# Antibody Fv variants at the surface of a DUF2815 family protein

The surface of the DUF2815 family protein covered by this antibody Fv consisted mostly of loops: one near the N terminus, one rich in charged residues and one largely hydrophobic, bordered by strand residues and a helical glutamate. All structures and binding outcomes described here were computed, and no experimental measurement supports them.

Target sequence: MARSADIKAPLARLAFTDSLFKPQERDNGKKQWGCSLLWPKGTDLSALEKAAVDAAVEEWGDKAAQMIKDKLIHSPFLDGDGPQGKNKETGKEHMGFPGHRFIRVISGEEYRPKLVNRQVLPITDKADCASGMLAYAVVNAFTWENKEKGKGISFGVSMIQVAKDDGVRLGGSGGGGNPEQFFEKIEDAGDAPDTTKSGAGAAGLFE

Starting Fv: VH: QITLKESGPTLVKPTQTLTLTCTVSGFSLTKYNVHWIRQPPGKALEWLGVILGDGQTFYNAAFMSRLTITKDNSKNQVVLTMNNMDPVDTATYYCARSPIGPTHQDYWGQGTLVTVSS VL: DIQMTQSPSSLSASVGDRVTITCKASQDLFEFVAWYQQKPGKAPKLLIYDASKLQTGVPDRFSGSGYGTDFTFTISSLQPEDIATYFCQQDVIFNRTFGQGTKLEIK

In silico complex, binder last:
């Protein structure tokens, strides 16, 4: 497993923040902290894309860029208008996800993310770090390899600073507490080859 | 072997600018975070600031008006610049690393004593 | 700022004794406290992070516990080489604050 440097992500809208206060159990019985970070489409995410490429290059070498282009590596960047932006049981859009790109940020049970407010003081109350609030996060990209799912990149989170509460709230639209899977695959396995998007350098490799 | 070593002047006059260099070995500045911390004689440690692997900086609010941390990744050097030095700034200055993710300081330099005196 | 109040300020004990040092925070830190050892004229050395996790290469006679505002550092059987100043650090926010330290001496 390779990891990128820590970076400060652009100001994001938080989603599924209950997992920042109570780790969610995964299929293998292990627990994880986490949430989703949302940006309107068009937001400059080049720092995050570079971090993902850096981790991939460290793990898989010079061929990493071509492997990403060939869709051999699961992308951490998700489309809020796509399947991951919808409730799997109902098919309905998650509130706030349409028109956005997003990532899931996670940390293992033994590494609780640090939550701070605008005055850089600890947040202990869920009401002070709610889904829909605007926040900065310190994240890093890391590689994984899984027998069933193949190769992927995900983001770890070490710190979240809640920067602004403009009154938007995103939790509760799914009928209360539907668990989310933080390591879900991002795209369907198709039978027919598809044309991958062309791109230059690190920017655009994940599109 | 992970090492950090502080270097620079040991005596600075009041109002002058202090420049200290932290030279690192055994890890990459493009991945790991480097902190500056000082210890006045007989007093508690004081955290000054950090530079992240991506080059972003965070400073202690008490010092941010006169404090700059920069780095040169290719030279394995992190540089502390502190303006308008005063005798109360007399301290041993340390650089220290934090692991990726966690923010505690797992490796420290030996420190360098800086005396601020007329 | 988050204040870290450490006690005692100094401690004298015999080889083989159990030594306990406490650190109290002005705010909830969860588990985010580190403990350092500093020998005279030397740099600090990390012993414990996240309240109870032992740093690699640190002997298991050193331990830590606590959550929230009250934290404890323990040496289970004091050795002659453990003469040092010990201090806690909050690690919940970038602006780290440190306890004033506990000077440990051997009788």
């Amino acid at each position: 497993m390779a990891r990128s440097a820590d970076i400060k992500a652009p100001l994001a809208r938080l989603a599924f923040t209950d997992s920042l206060f109570k780790p969610q159990e995964r299929d293998n019985g292990k627990k994880q902290w986490g949430c989703s970070l949302l940006w309107p489409k068009g937001t400059d995410l080049s720092a995050l894309e570079k971090a993902a490429v850096d981790a991939a290059v460290e793990e898989w070498g010079d061929k990493a860029a071509q492997m990403i282009k060939d869709k051999l590596i699961h992308s951490p960047f998700l489309d809020g208008d796509g399947p991951q932006g919808k409730n799997k049981e109902t098919g309905k859009e998650h509130m706030g996800f349409p028109g956005h790109r997003f990532i899931r940020v996670i940390s293992g049970e033994e590494y609780r993310p640090k939550l701070v407010n605008r005055q850089v003081l600890p947040i202990t109350d869920k009401a002070d770090c709610a889904s829909g609030m605007l926040a900065y996060a310190v994240v890093n990209a890391f590689t994984w390899e899984n027998k069933e799912k193949g190769k992927g990149i995900s983001f770890g989170v070490s710190m979240i600073q809640v920067a602004k509460d403009d009154g938007v709230r995103l939790g509760g639209s799914g009928g209360g507490g539907n668990p989310e899977q933080f390591f879900e695959k991002i795209e369907d396995a198709g039978d027919a080859p598809d044309t991958t998007k062309s791109g230059a350098g690190a920017a655009g490799l994940f599109e | 072997q992970i090492t950090l070593k502080e270097s620079g002047p040991t005596l600075v006059k009041p109002t002058q600018t202090l420049t200290l260099t932290c030279t690192v070995s055994g890890f990459s500045l493009t991945k790991y975070n480097v902190h500056w911390i000082r210890q006045p004689p007989g007093k508690a440690l004081e955290w000054l600031g950090v530079i992240l692997g991506d080059g972003q900086t965070f400073y202690n609010a008490a010092f941010m008006s006169r404090l700059t941390i920069t780095k040169d990744n290719s030279k394995n050097q992190v540089v502390l610049t502190m303006n308008n030095m005063d005798p109360v700034d007399t301290a041993t200055y340390y650089c220290a690393r934090s692991p990726i993710g966690p923010t505690h300081q797992d490796y420290w330099g030996q420190g360098t004593l800086v005396t601020v005196s007329s | 700022d988050i204040q870290m109040t450490q006690s005692p300020s100094s401690l004298s004990a015999s080889v083989g004794d159990r030594v306990t040092i406490t650190c109290k925070a002005s705010q909830d830190l969860f588990e985010f406290v580190a403990w350092y050892q500093q020998k005279p004229g030397k740099a600090p050395k990390l012993l414990i992070y996240d309240a109870s996790k032992l740093q690699t290469g640190v002997p298991d006679r050193f331990s830590g516990s606590g959550y929230g505002t009250d934290f404890t550092f323990t040496i289970s059987s004091l050795q002659p080489e453990d003469i040092a100043t010990y201090f806690c650090q909050q690690d919940v926010i970038f602006n780290r604050t440190f306890g004033q330290g506990t000077k440990l001496e051997i009788k």

Binder residues carry the prefix VH or VL and are numbered sequentially along each chain; unprefixed residues belong to the target. Each trial compared one mutation with the incumbent, the best design up to that point.

## CDR-H2 and the N-terminal loop

Trial 1 tested VH p.Gln56Glu, and predicted binding moved downward. VH Gln56 had rested against Lys8, whereas the glutamate variant could not be placed with confidence. An acid beside a lysine might seem attractive, but proximity alone does not guarantee a salt bridge.

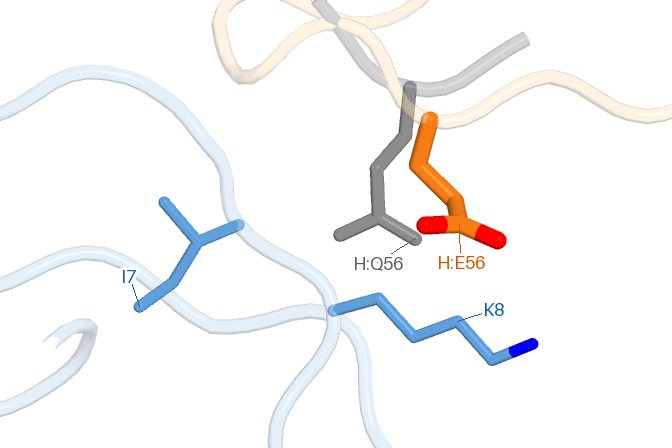
VH p.Gln56Glu is shown near Ile7 and Lys8, with the old side chain in gray, the new one in orange and target residues in blue. Only one of the repeated predictions is pictured each time, with dashes for its possible hydrogen bonds; only those that persist from model to model count as bonds in the text.

In trial 2, VH p.Gln56Asp left the modelled hold on the target far looser than the incumbent's. Again, no reliable pose showed what became of the Lys8 contact. The two acids together suggested that negative charge was unwelcome here, perhaps because VH Asp54 already supplied one nearby.

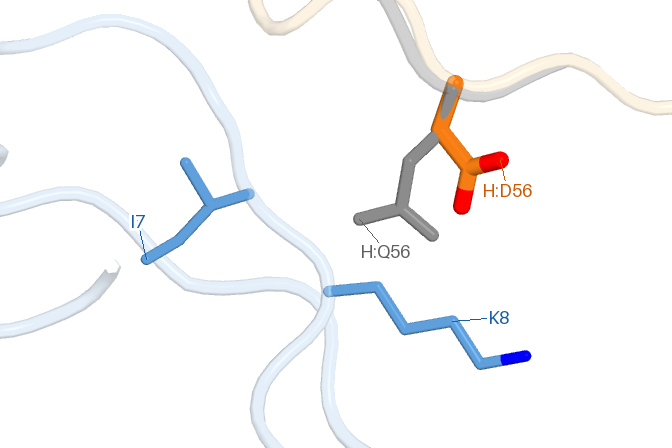
VH p.Gln56Asp is shown with Ile7 and Lys8, the variant superimposed on the earlier design's pose.

## CDR-L1 around Arg112

Introducing VL p.Phe30Ala in trial 3 decreased predicted affinity. The phenyl ring had lain against Arg112 and Thr124, while alanine only grazed Thr124. The hydrogen bond from VL Tyr67 to Arg112 also disappeared, as did that between the VL Asp91 backbone and Lys114. The ring may therefore have steadied neighbouring interactions as well as covering the target.

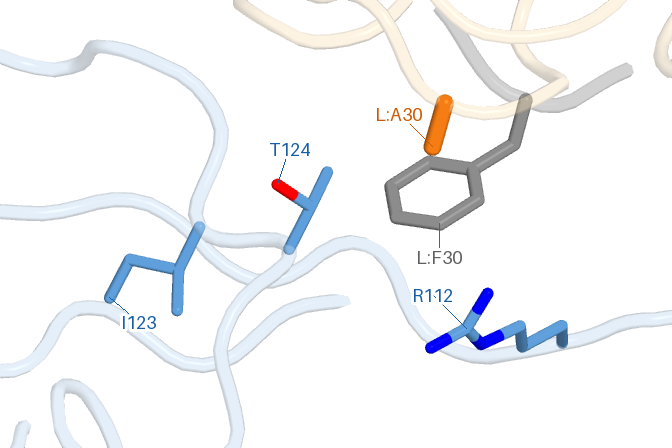
VL p.Phe30Ala is shown with Arg112, Ile123 and Thr124.

In trial 4, the VL p.Phe32His variant's engagement with the target was predicted to fade sharply. VL Phe32 had packed against Arg112 and Lys114, and the variant yielded no trustworthy pose. Both target residues carry their charges on long aliphatic stems, which a phenyl ring probably covered better than the smaller, more polar imidazole.

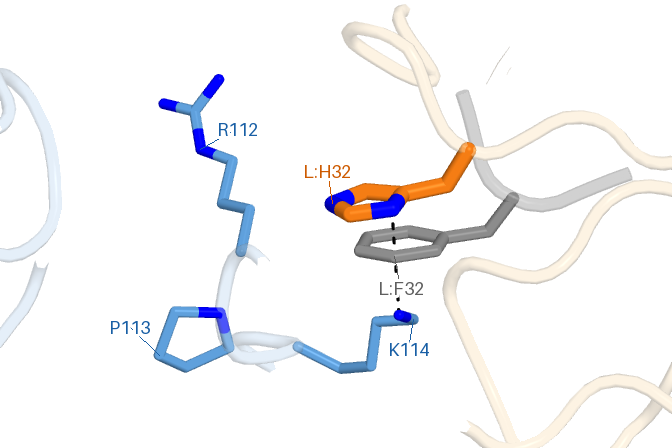
VL p.Phe32His is shown with Arg112, Pro113 and Lys114.

Trial 5 tested VL p.Phe32Ile, and computed binding went steeply downward. The ring's packing against Arg112 and Lys114 again gave way to an uncertain pose. Hydrophobicity alone thus seemed insufficient, and the position appeared to need a broad, flat, nonpolar face. The starting design remained the incumbent.

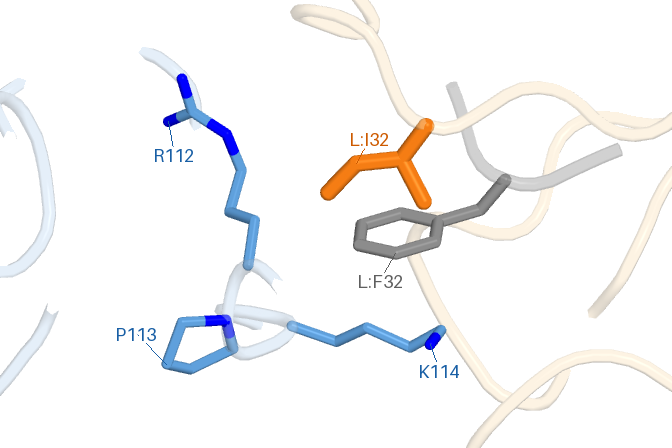
VL p.Phe32Ile is shown with Arg112, Pro113 and Lys114.

## VH residues facing Asp6 and Lys8

In trial 6, VH p.Gln56Ser left the predicted hold far tighter, and the variant became the incumbent. Serine only brushed Lys8, where glutamine had packed against it, so direct contact did not explain the gain. A small, neutral residue may have let CDR-H2 settle more easily, without the bulk of glutamine or the charge of either acid.

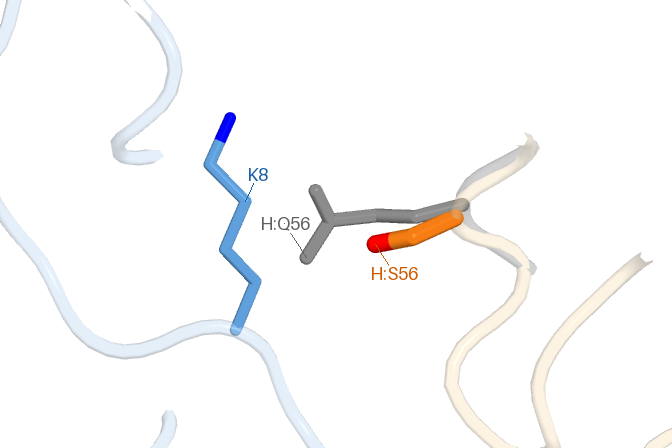
VH p.Gln56Ser is shown with Lys8, the old binder superimposed on the new pose.

Introducing VH p.Asn33Lys into CDR-H1 in trial 7 left predicted affinity essentially unchanged. A hydrogen bond to Asp6 became a salt bridge, and VH Leu52 gained packing against the same aspartate. The cost of desolvating and ordering a lysine may have offset these gains. The incumbent kept its asparagine.

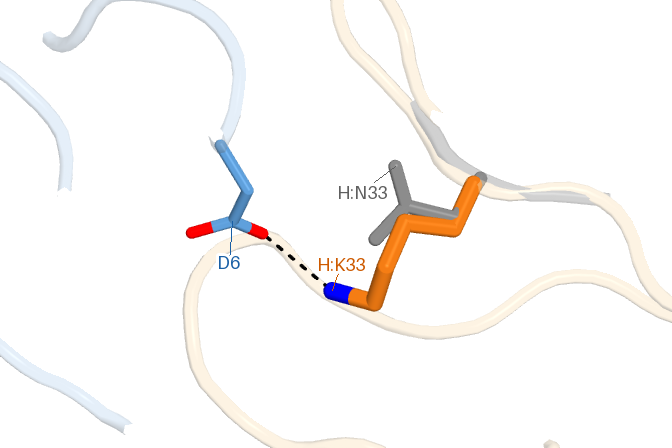
VH p.Asn33Lys is shown with Asp6.

## CDR-L3 and the adjoining strands

In trial 8, the VL p.Phe94Ile variant's modelled engagement weakened, and the mutation was set aside. In the incumbent, VL Phe94 lay against Met159 and Phe183. Isoleucine kept Met159 but exchanged Phe183 for Val120, while VH Leu52 picked up Val138. These new contacts apparently did not replace what the larger aromatic ring offered this nonpolar patch.

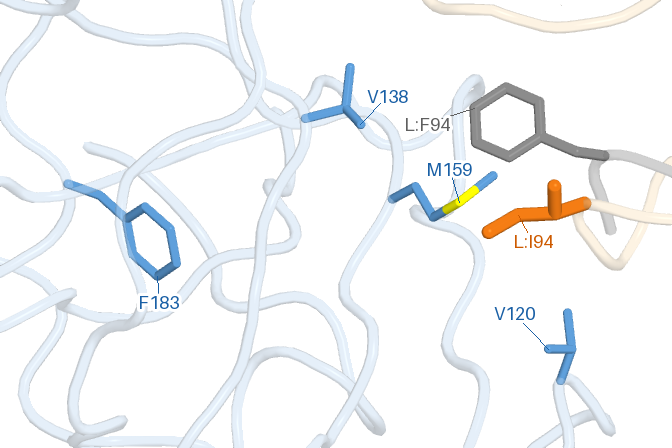
VL p.Phe94Ile is shown with Val120, Val138, Met159 and Phe183.

Trial 9 tested VL p.Ile93Ser, and predicted binding moved upward. Isoleucine had packed against Val116 and Val120. Serine gave up Val116, stayed against Val120 and hydrogen-bonded to its backbone, while VH Leu52 gained contact with Val138. Even a hydrophobic loop exposes polar backbone groups, and satisfying one may have helped. The mutation joined VH p.Gln56Ser in the incumbent.

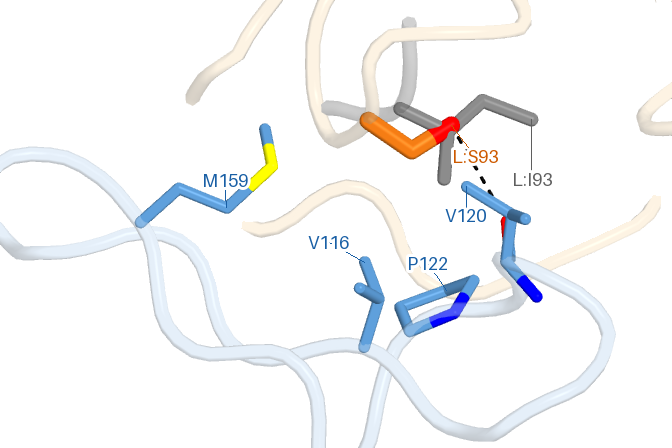
VL p.Ile93Ser is shown with Val116, Val120, Pro122 and Met159.

In trial 10, VL p.Arg96Gln left the computed hold tighter and was carried forward. Neither side chain touched the target consistently. Moreover, VL Ser93 lost both its hydrogen bond and its packing with Val120, and VH Leu52 lost Val138. The contacts did not account for the improvement, although removing a positive charge might have eased the approach to a site containing Arg112 and Lys114.

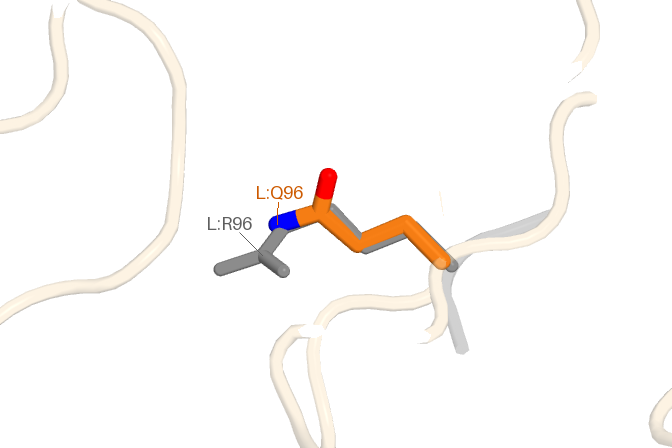
VL p.Arg96Gln is shown with no target residue close enough to be drawn.

Introducing VL p.Asp91Trp in trial 11 greatly decreased predicted affinity. The aspartate had held Lys114 through a salt bridge and a backbone hydrogen bond, whereas tryptophan merely leaned against it. VH Thr103 also lost its hydrogen bond to Lys114, and the VH Gly101 backbone lost its bond to Ser158, although VL Phe94 gained Val138. The bulky indole probably both deprived the lysine of its countercharge and disturbed CDR-H3.

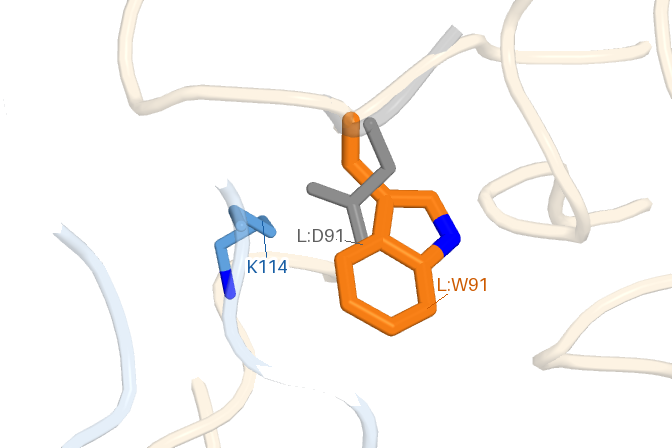
VL p.Asp91Trp is shown with Lys114.

## CDR-H2 beside Asp6

In trial 12, the VH p.Leu52Ile variant's engagement was predicted to remain about steady. Leucine had packed against Asp6, and isoleucine reached Ile7 as well. The position appeared to accept either aliphatic shape, with no evident benefit from the added contact, and leucine was retained.

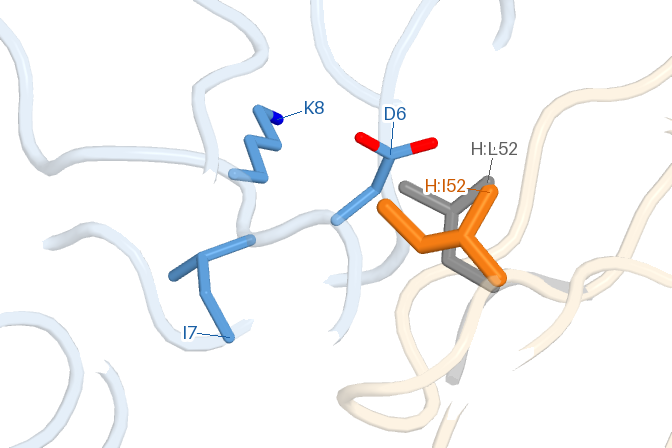
VH p.Leu52Ile is shown with Asp6, Ile7 and Lys8, the old binder superimposed on the new pose.

## VL residues along the charged loop

Trial 13 tested VL p.Phe30Ser, and the direction of modelled binding was downward. Serine formed a hydrogen bond to Arg112 in place of the ring's packing against Arg112 and Thr124, and VL Asp28 also lost contact with Thr124. As with alanine, a small side chain seemed unable to substitute for the ring's surface, even with a polar bond added.

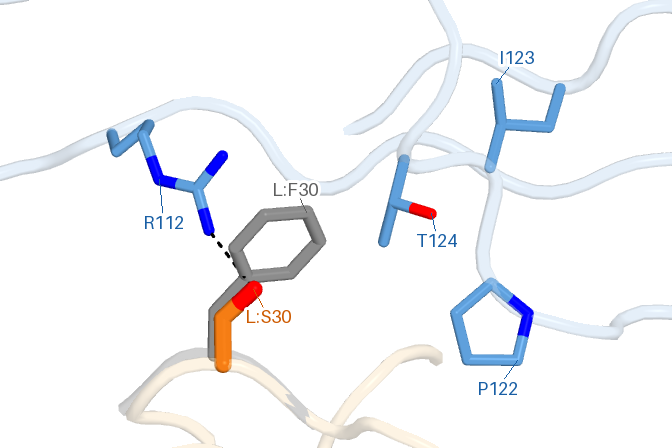
VL p.Phe30Ser is shown with Arg112, Pro122, Ile123 and Thr124.

In trial 14, VL p.Lys53Asn in CDR-L2 left the predicted hold looser than the incumbent's. Lysine had hydrogen-bonded to the backbone of Glu110, but asparagine made no lasting contact, and the packing of VL Asp28 against Thr124 was lost too. Asparagine can donate hydrogen bonds, but it was probably too short to span this gap.

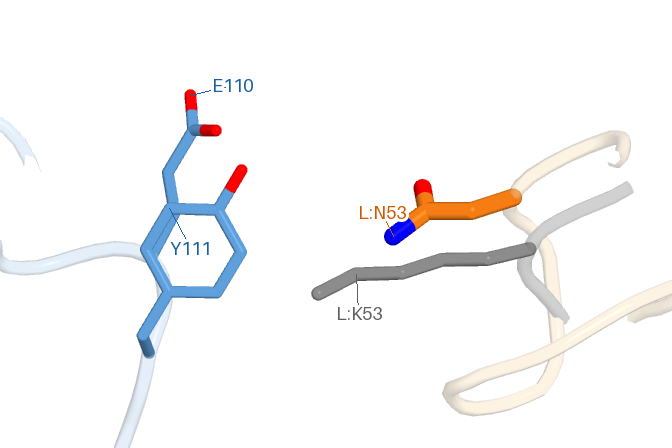
VL p.Lys53Asn is shown with Glu110 and Tyr111.

## CDR-H2 beside Ile7

Introducing VH p.Asp54Glu in trial 15 left computed affinity about the same, and the incumbent stood. Glutamate preserved the packing against Ile7 but lacked aspartate's hydrogen bond to the Lys8 backbone, which suggested that this bond contributed little on balance.

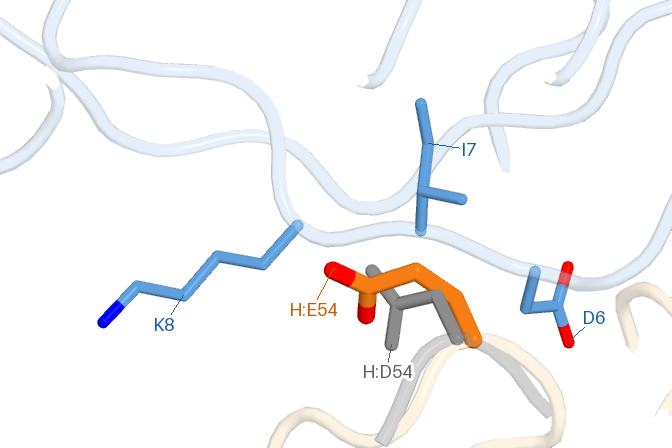
VH p.Asp54Glu is shown with Asp6, Ile7 and Lys8.

## The interface as a whole

The best design overall combined VH p.Gln56Ser, VL p.Ile93Ser and VL p.Arg96Gln, and it was predicted to bind far better than the starting Fv.

Final Fv: VH: QITLKESGPTLVKPTQTLTLTCTVSGFSLTKYNVHWIRQPPGKALEWLGVILGDGSTFYNAAFMSRLTITKDNSKNQVVLTMNNMDPVDTATYYCARSPIGPTHQDYWGQGTLVTVSS VL: DIQMTQSPSSLSASVGDRVTITCKASQDLFEFVAWYQQKPGKAPKLLIYDASKLQTGVPDRFSGSGYGTDFTFTISSLQPEDIATYFCQQDVSFNQTFGQGTKLEIK

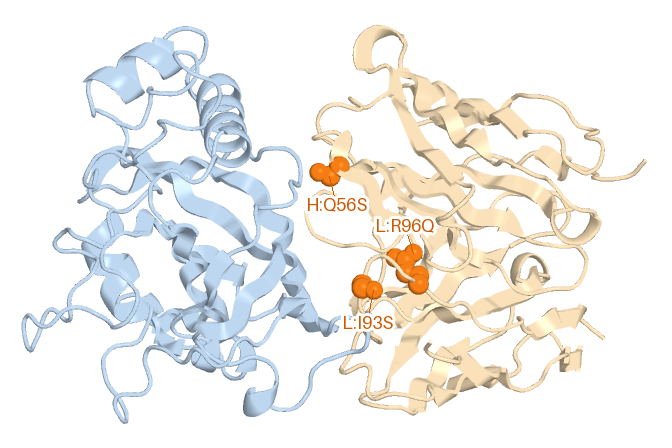
The whole final complex is shown with the target in pale blue, the binder in pale orange and the side chains that differ from the start as orange spheres.

The predictions favored a binder built around Arg112 and Lys114, with phenyl rings at VL Phe30 and VL Phe32 covering these basic residues and an acid at VL Asp91 pairing with the lysine. They also favored a long hydrogen-bond donor at VL Lys53 for the Glu110 backbone and an aromatic ring at VL Phe94 beside Met159. Along the N-terminal loop, they tolerated either asparagine or lysine at VH position 33, leucine or isoleucine at VH position 52, and either acid at VH position 54.

Neutral, polar side chains were preferred at VH Ser56, VL Ser93 and VL Gln96, although none made a steady target contact in the final model. The changes to avoid, by these predictions, were placing an acid at VH position 56, replacing the contacting VL phenylalanines with smaller residues, shortening VL Lys53, and trading the charge of VL Asp91 for bulk.